# Reading an antibody interface on a bacterial virulence factor domain-containing protein

The target, a bacterial virulence factor domain-containing protein or possibly one domain of it: MQEFLARISQRRAASRSGRLRGSGILTRYQILYWKTVPAQVKVFPESGRPLTRLMPDRFQAEIDRMAMEQGLAGTDDYLNQWQWTAKLERSGNPAQVLEALIQELEAEWNSRSSE

The starting antibody Fv, heavy and light variable domains: VH: EVKLEESGGGLVQPGGSMKLSCAASGFTSSFPRVDWVRQSPEKGLEWVAEIGIPILGGAIHYAESVKGRFTVSRDDSKSSVYLQMNSLRAEDTGIYYCSGFRYLYWGQGTLVTVSA VL: QVVLTQSPGIMSASPGEKVTITCSASSSVLYVYWFQQKPGTSPKLWIYSTDNLASGVPARFRGSGSGTSYSLTISRMEAEDAATYYCQQKYNGIFTFGGGTKLEIK

Computed backbone of the complex, before any changes:
Amino acid sequence: MQEFLARISQRRAASRSGRLRGSGILTRYQILYWKTVPAQVKVFPESGRPLTRLMPDRFQAEIDRMAMEQGLAGTDDYLNQWQWTAKLERSGNPAQVLEALIQELEAEWNSRSSE
Amino acid sequence: EVKLEESGGGLVQPGGSMKLSCAASGFTSSFPRVDWVRQSPEKGLEWVAEIGIPILGGAIHYAESVKGRFTVSRDDSKSSVYLQMNSLRAEDTGIYYCSGFRYLYWGQGTLVTVSA
Amino acid sequence: QVVLTQSPGIMSASPGEKVTITCSASSSVLYVYWFQQKPGTSPKLWIYSTDNLASGVPARFRGSGSGTSYSLTISRMEAEDAATYYCQQKYNGIFTFGGGTKLEIK
């Protein structure tokens, strides 16, 4: 699990840093995963509380299915699978970043499940 | 092993109040997601309320039939969840279960009778 | 809110018969869960996420369906399968249960 999160953070950091020129506002963010399934996005405005948004219901449905199938439901190991990425940055204001991340995570997931 | 136990049921008059408890055990580092479900001969199983785990925001949801009258809460130091029921009606009569981990575990139920 | 209608309300089956219980949703849902309940006991999770058997559930049980139409099937009825079966779904944080199907042994 930690290796997965490190790879995600590296890919997102590398993709952003190599192509950013003349960009406007940068917003920091984190993604909450259960194992490899994204569940929640958190963005950090310059002031005020972080903004959070749950992924669509089907992501939690998949987490529940996996937890049951793997015998993790009702165990400490289930809770140990919840992990935040490192804080990452991308261009856009907090609302733009939040919306873009949800859409991208859905697209990545759909690509994964198309087999 | 995870166990859930309900308590606090009994006889109450319409308009009265009652507090149910759900105690969880067999879990050392986390708190269960808990749903309250009630059962009556007339309606069968009916979901009442949910309280989620803190890492997902601890969201609370209520069935429309109990909204404004029932309040769910948790005390993580006691591994317990509570259902405060106010303005009770005859239709609230039933066996109240707490259930955890997406309905994998169920308590034994506690009977609530609302009768004049 | 999503209404789940189970059919039939009550049925009987002889040992060895195939049993099918249906659960119809008023609008499309992602999945259903199925619960078995015997008199005097709490419900037990029987099938999760439409088609996965809970731990300890006999292989003669099968769940299937999508959208608005779901079913629980027993390939060969056994006496111990006599119970009431409930389907359940969740949408936007709200759970709803079907009305139940009482399955009796002949």
């Amino acid at each position: 699990m930690q290796e997965f999160l490190a790879r995600i953070s590296q890919r997102r950091a590398a993709s952003r840093s190599g192509r950013l020129r003349g960009s406007g506002i940068l917003t920091r963010y984190q993604i909450l995963y259960w194992k490899t399934v994204p569940a929640q996005v958190k963005v950090f405005p310059e002031s005020g509380r972080p903004l959070t948004r749950l992924m669509p219901d089907r992501f939690q449905a998949e987490i529940d299915r996996m937890a049951m199938e793997q015998g993790l439901a009702g165990t400490d190991d289930y809770l140990n699978q919840w992990q935040w990425t490192a804080k990452l940055e991308r261009s856009g204001n907090p609302a733009q970043v939040l919306e873009a991340l949800i859409q991208e995570l859905e697209a990545e997931w759909n690509s994964r499940s198309s087999e | 092993e995870v166990k859930l136990e309900e308590s606090g049921g009994g006889l109450v008059q319409p308009g009265g109040s009652m507090k149910l408890s759900c105690a969880a055990s067999g879990f050392t580092s986390s708190f269960p997601r808990v749903d309250w479900v009630r059962q009556s001969p007339e309606k069968g199983l009916e979901w009442v309320a949910e309280i989620g785990i803190p890492i997902l925001g601890g969201a609370i949801h209520y069935a429309e039939s109990v909204k404004g009258r029932f309040t769910v809460s948790r005390d993580d130091s006691k591994s317990s969840v509570y259902l405060q029921m106010n303005s009770l009606r005859a239709e609230d009569t039933g066996i109240y279960y707490c259930s955890g981990f997406r309905y994998l575990y169920w308590g034994q139920g506690t009977l609530v009778t609302v009768s004049a | 809110q999503v209404v789940l209608t189970q059919s039939p309300g009550i049925m009987s089956a002889s040992p060895g018969e195939k049993v099918t219980i249906t659960c119809s949703a008023s609008s499309s849902v992602l999945y259903v869960y199925w619960f078995q309940q015997k008199p005097g006991t709490s419900p037990k999770l029987w099938i999760y996420s439409t088609d996965n058997l809970a731990s300890g559930v006999p292989a003669r049980f099968r769940g299937s369906g999508s959208g608005t139409s779901y079913s629980l099937t027993i390939s060969r009825m056994e006496a111990e399968d006599a119970a009431t079966y409930y389907c359940q779904q969740k949408y936007n944080g709200i759970f709803t249960f079907g009305g139940g199907t009482k399955l009796e042994i002949k």

The site had a polar helical stretch (D57, R58, A61, D64, R65, E69) with M68 in its midst, a loop at A73 and G74 leading to D76, Y78 and L79, and a hydrophobic strand patch (L32, L54, W82). Antibody residues carry H: or L: and are numbered sequentially along each chain; target residues have no prefix. Every structure and binding effect described here was computed, not measured.

## The strand patch and the helix face

The first mutant was H:I53M + L:N52Y. H:I53 had rested against W82, while L:N52 only grazed R65. Per the model, the pair probably boosted affinity, and it became the best design so far. The methionine reached Y78 as well as W82, and the tyrosine lay against R65 and hydrogen-bonded to it. Both longer side chains plausibly filled unused space, though their shares could not be separated.

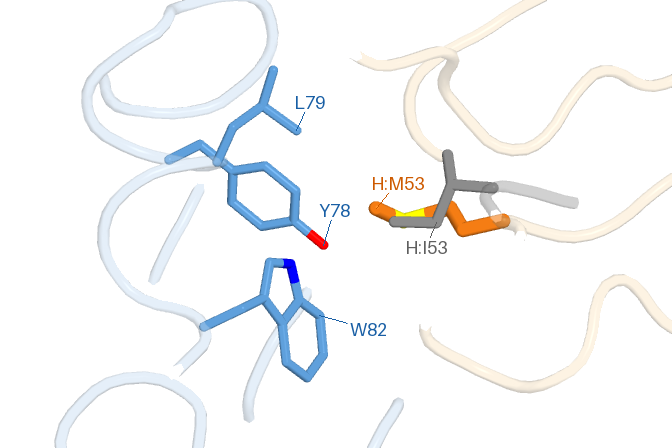
H:I53M beside Y78, L79 and W82, with the old side chain gray, the new one orange and target residues blue. Each close-up shows one of several predicted models, with close polar atoms joined by dashes; the text follows the consensus of the predictions, so the two can differ.

## Around M68 and the neighboring loop

In H:L104R + L:Y48D, the leucine had touched A73. The framework tyrosine had covered R65 and M68 and hydrogen-bonded to the backbone of E69. The pair appeared to impair predicted binding severely and was dropped. The antibody could no longer be placed reliably, so its contacts were unknown. Charges beside the nonpolar A73 and M68 may have been costly to bury.

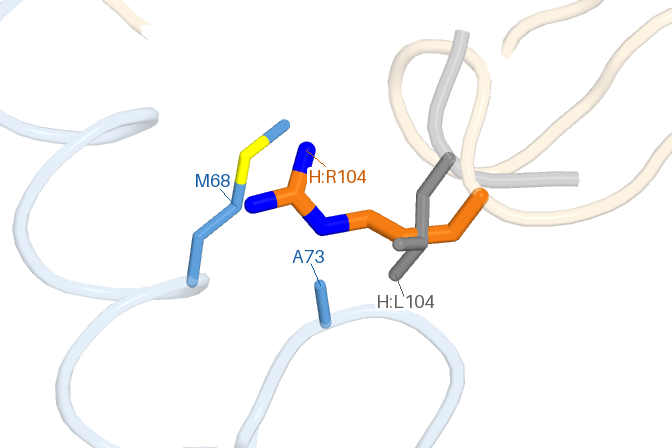
H:L104R near M68 and A73, with the mutant laid onto the earlier design's pose.

H:L104I + L:S49V changed the same leucine and a serine that sat against R65. This mutant was predicted to underperform the best design so far. The isoleucine met M68 instead of A73, the valine merely brushed A61, and L:Y33 lost M68. Branching close to the backbone may have fitted poorly at either position.

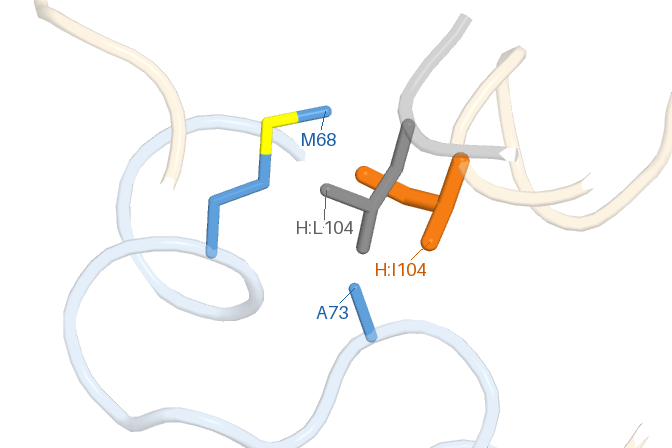
H:L104I with M68 and A73.

## Anchors on both sides of the site

H:L56Q + L:Y48K replaced that framework tyrosine again, along with a leucine that nestled against L54 and W82 and made a backbone hydrogen bond to Q40. The mutant likely ranked far below the best design so far in predicted binding. No dependable pose emerged. Glutamine would bring polarity to a greasy patch, and lysine would give up the ring over M68; either could have done the damage.

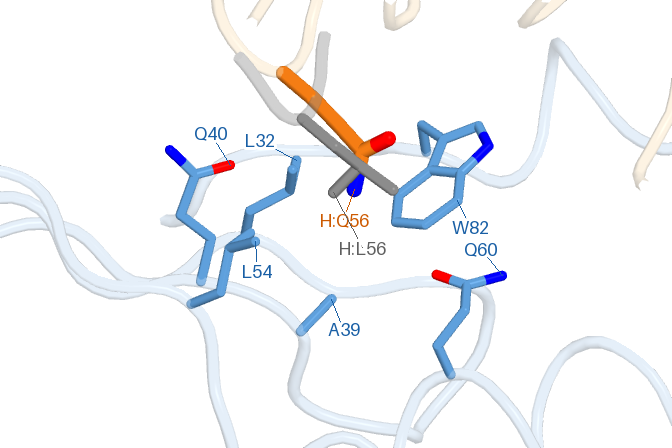
H:L56Q among L32, A39, Q40, L54, Q60 and W82.

H:F101I + L:Y33N removed two rings, the first touching A73, G74 and Y78, the second M68. The computed outcome was a large loss of binding. Isoleucine kept the loop contacts but missed Y78, asparagine made no lasting contact, and L:Y52 lost its hydrogen bond to R65. The smaller side chains probably left nonpolar surface uncovered.

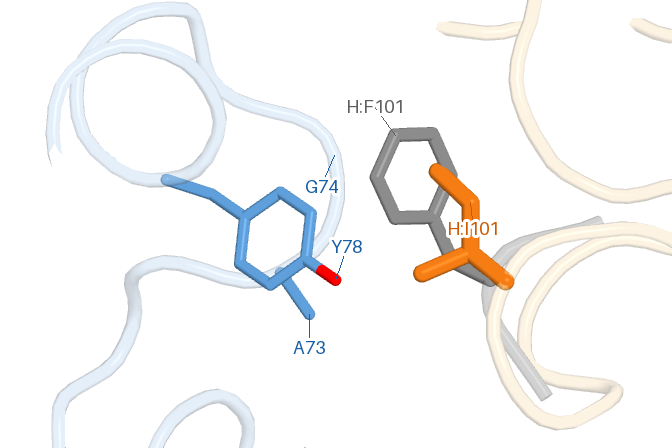
H:F101I with A73, G74 and Y78.

## The rim near D76 and L79

In H:T28Y + L:S49Y, the threonine had hydrogen-bonded to D76 and the serine had contacted R65. Per the model, the pair probably left affinity about the same, and it was not kept. H:Y28 touched D76 without the bond, while L:Y49 spread over A61 and R65. Three other heavy-chain contacts with A73 and G74 disappeared, so gains and losses may have cancelled.

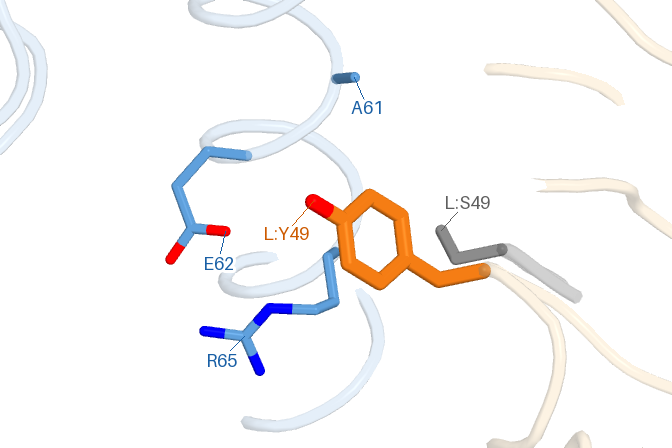
L:S49Y beside A61, E62 and R65.

H:S30M + H:Y105Q altered a serine at the fringe of L79 and a tyrosine lying on G74. The pair appeared to have no real effect on predicted binding and was set aside. Methionine settled against L79, but glutamine scarcely reached G74, and H:M53 lost Y78. This looked like another even trade.

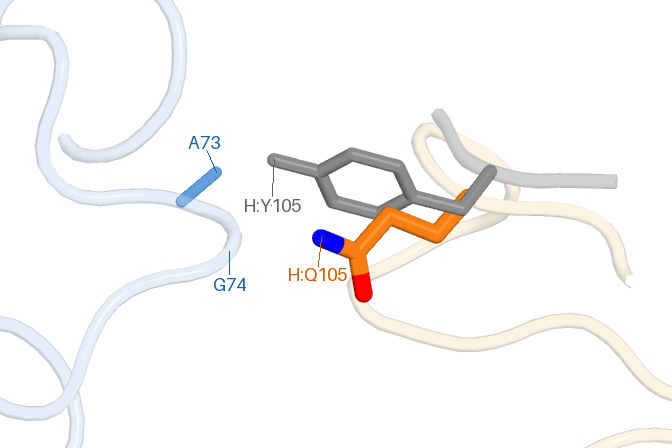
H:Y105Q near A73 and G74.

## The two ends of the site

H:I55S + L:L30K exchanged an isoleucine against L32 and W82 and a leucine against R58. The mutant was predicted to fall far short of the best design so far. Its placement on the target was too uncertain to read. Serine would cover little of the hydrophobic patch, and lysine would put a positive charge beside R58, so both were plausible causes.

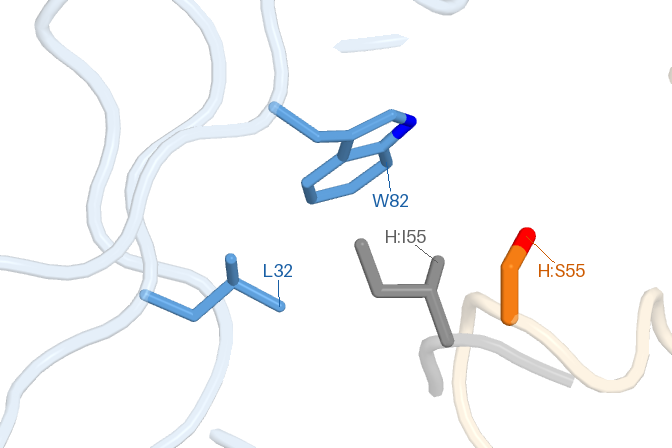
H:I55S with L32 and W82.

## Along D64, R65 and M68

L:Y48T + L:S49Y changed adjacent residues, the tyrosine spanning R65, M68 and E69 and the serine next to R65. In the computed ranking, it likely sat far below the best design so far. L:Y49 touched A61, D64 and R65 and bonded to the A61 backbone, but threonine retained only M68. Since L:S49Y had been tolerated in another pairing, losing L:Y48 was the likelier cause.

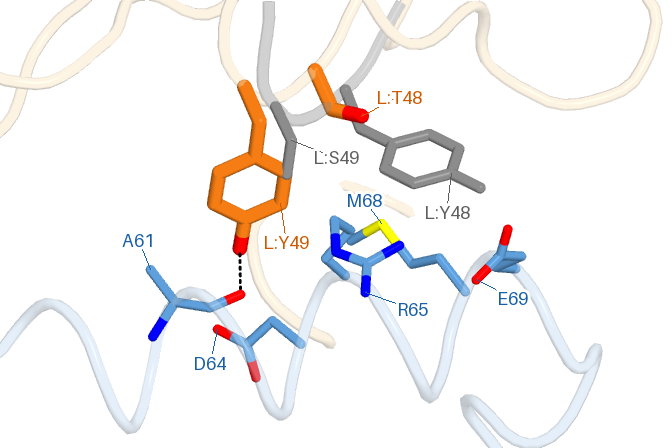
L:Y48T + L:S49Y alongside A61, D64, R65, M68 and E69.

H:T28G + H:R102G stripped away the threonine bonded to D76 and an arginine that lay across D64 and M68. The predicted outcome was a loss of binding. Both glycines were left almost out of reach of those partners, and H:M53 lost W82. Missing side-chain contacts and looser loops could each have contributed.

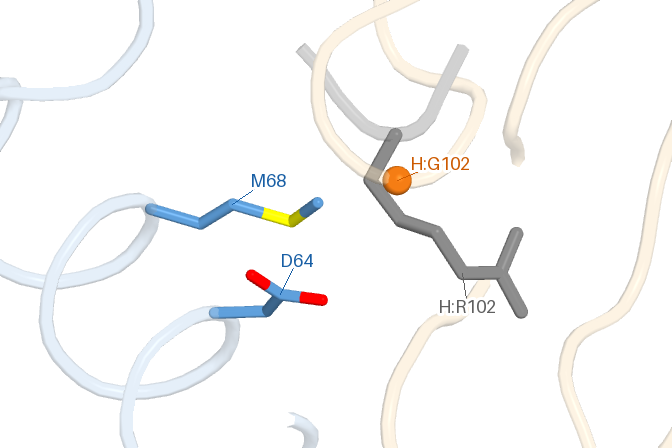
H:R102G near D64 and M68.

H:T28Y + L:Y48V revisited the D76 hydrogen bond and the tyrosine over R65, M68 and E69. Per the model, it probably lowered affinity sharply. H:Y28 hardly met D76, and valine held only M68. H:T28Y had also appeared in a neutral mutant, which again pointed to L:Y48. Charged, polar and aliphatic replacements had all accompanied large predicted losses, suggesting that the tyrosine's reach and hydrogen bond mattered.

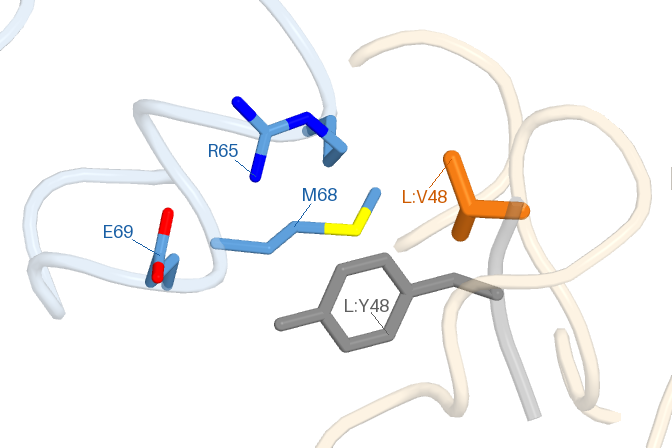
L:Y48V with R65, M68 and E69.

## The first CDRs and their neighbors

In H:F31N + L:Y31I, the phenylalanine had no persistent target contact, and the tyrosine leaned on A61. The pair appeared to improve predicted binding and was carried forward as the best design so far. Asparagine also stayed clear of the target, and isoleucine only skimmed A61. The contacts did not explain the gain.

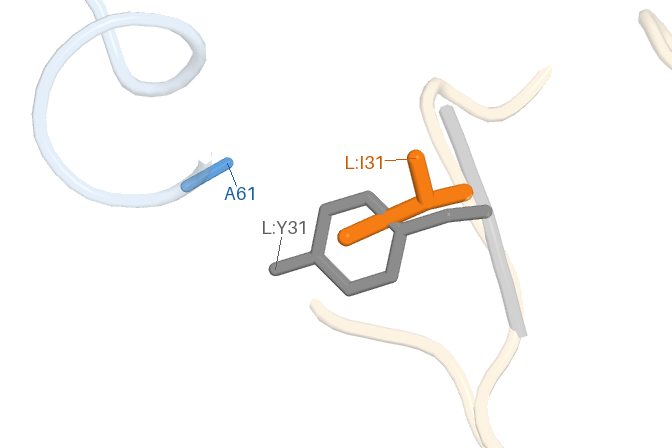
L:Y31I beside A61.

H:R33K + L:Y91S replaced an arginine salt-bridged to D64 and a tyrosine just within reach of D57. The mutant was predicted to match the best design so far and was not adopted. Lysine made no steady contact, and serine remained marginal at D57. The salt bridge may have been worth little, as is common where water competes for the charges.

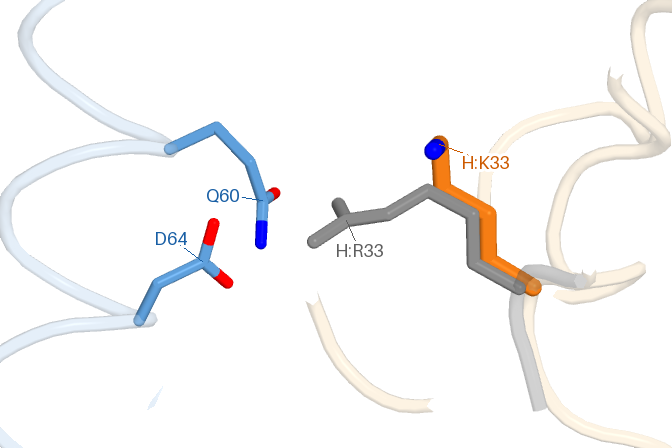
H:R33K near Q60 and D64.

L:L30Y + L:Y91S paired that same change near D57 with replacement of the leucine against R58. In predicted binding it likely ranked alongside the best design so far, which stayed in place. L:Y30 kept R58 and added A61, while the serine again only grazed D57. This edge seemed to accept a larger ring without rewarding it.

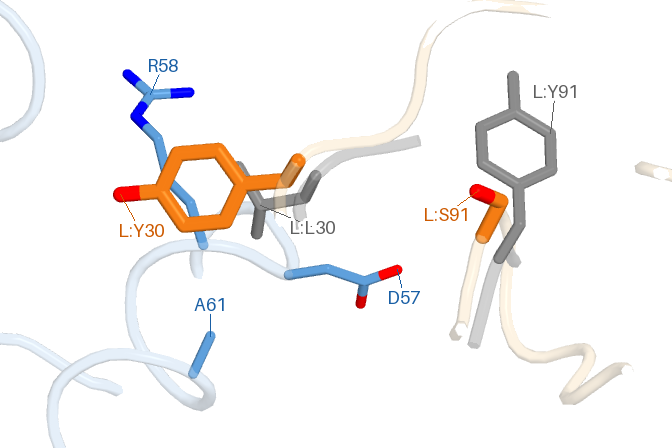
L:L30Y + L:Y91S with D57, R58 and A61.

H:S30G + L:Y33L changed the serine bordering L79 and the tyrosine against M68. The computed outcome was a loss of binding, so neither substitution was kept. Glycine remained peripheral and leucine failed to hold M68, although H:R102 gained a salt bridge to D64. As with asparagine earlier, a shorter residue at L:33 may simply have been unable to reach the methionine.

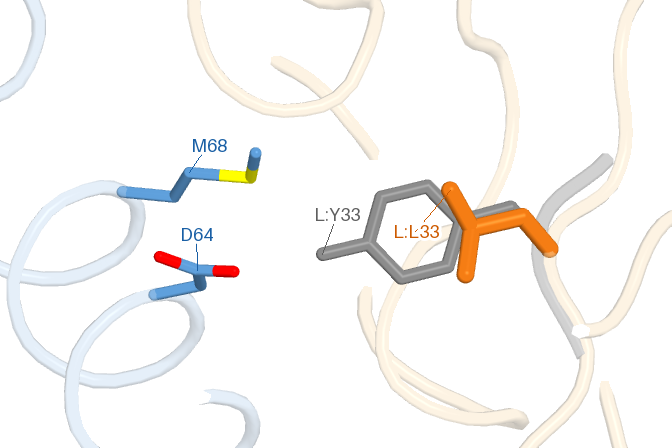
L:Y33L near D64 and M68.

## What this target wants

The best design overall carried H:F31N + H:I53M + L:Y31I + L:N52Y. It had a confidently modelled interface and was predicted to bind better than the start.

Its sequence: VH: EVKLEESGGGLVQPGGSMKLSCAASGFTSSNPRVDWVRQSPEKGLEWVAEIGMPILGGAIHYAESVKGRFTVSRDDSKSSVYLQMNSLRAEDTGIYYCSGFRYLYWGQGTLVTVSA VL: QVVLTQSPGIMSASPGEKVTITCSASSSVLIVYWFQQKPGTSPKLWIYSTDYLASGVPARFRGSGSGTSYSLTISRMEAEDAATYYCQQKYNGIFTFGGGTKLEIK

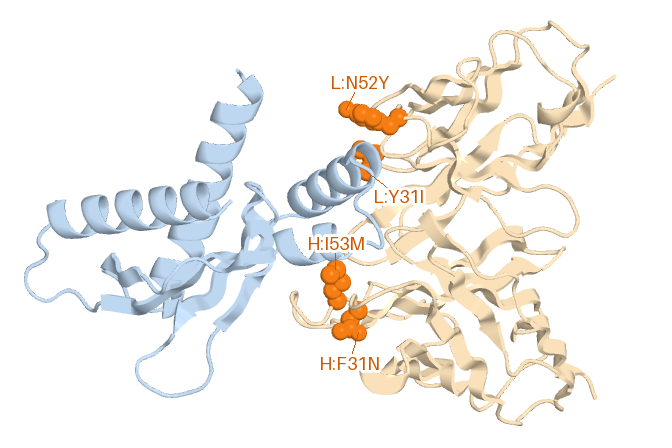
The final complex, with the target pale blue, the antibody pale orange and side chains that differ from the start as orange spheres.

The predictions favored aromatic cover for R65 and M68: tyrosine at L:48 most clearly, with tyrosines at L:33 and L:52 and the long H:R102 alongside. They favored hydrophobic side chains at H:53, H:55 and H:56 for the surface around W82, and phenylalanine at H:101 against A73 and G74. Arginine at H:33, tyrosine at L:91 and tyrosine at H:105 seemed more replaceable, and L:30 accepted leucine or tyrosine.

They disfavored shrinking the central aromatics, putting polar residues on the strand patch, and adding charge beside M68 or A73 or positive charge beside R58. Because substitutions always came in pairs, each single-position preference remains an inference.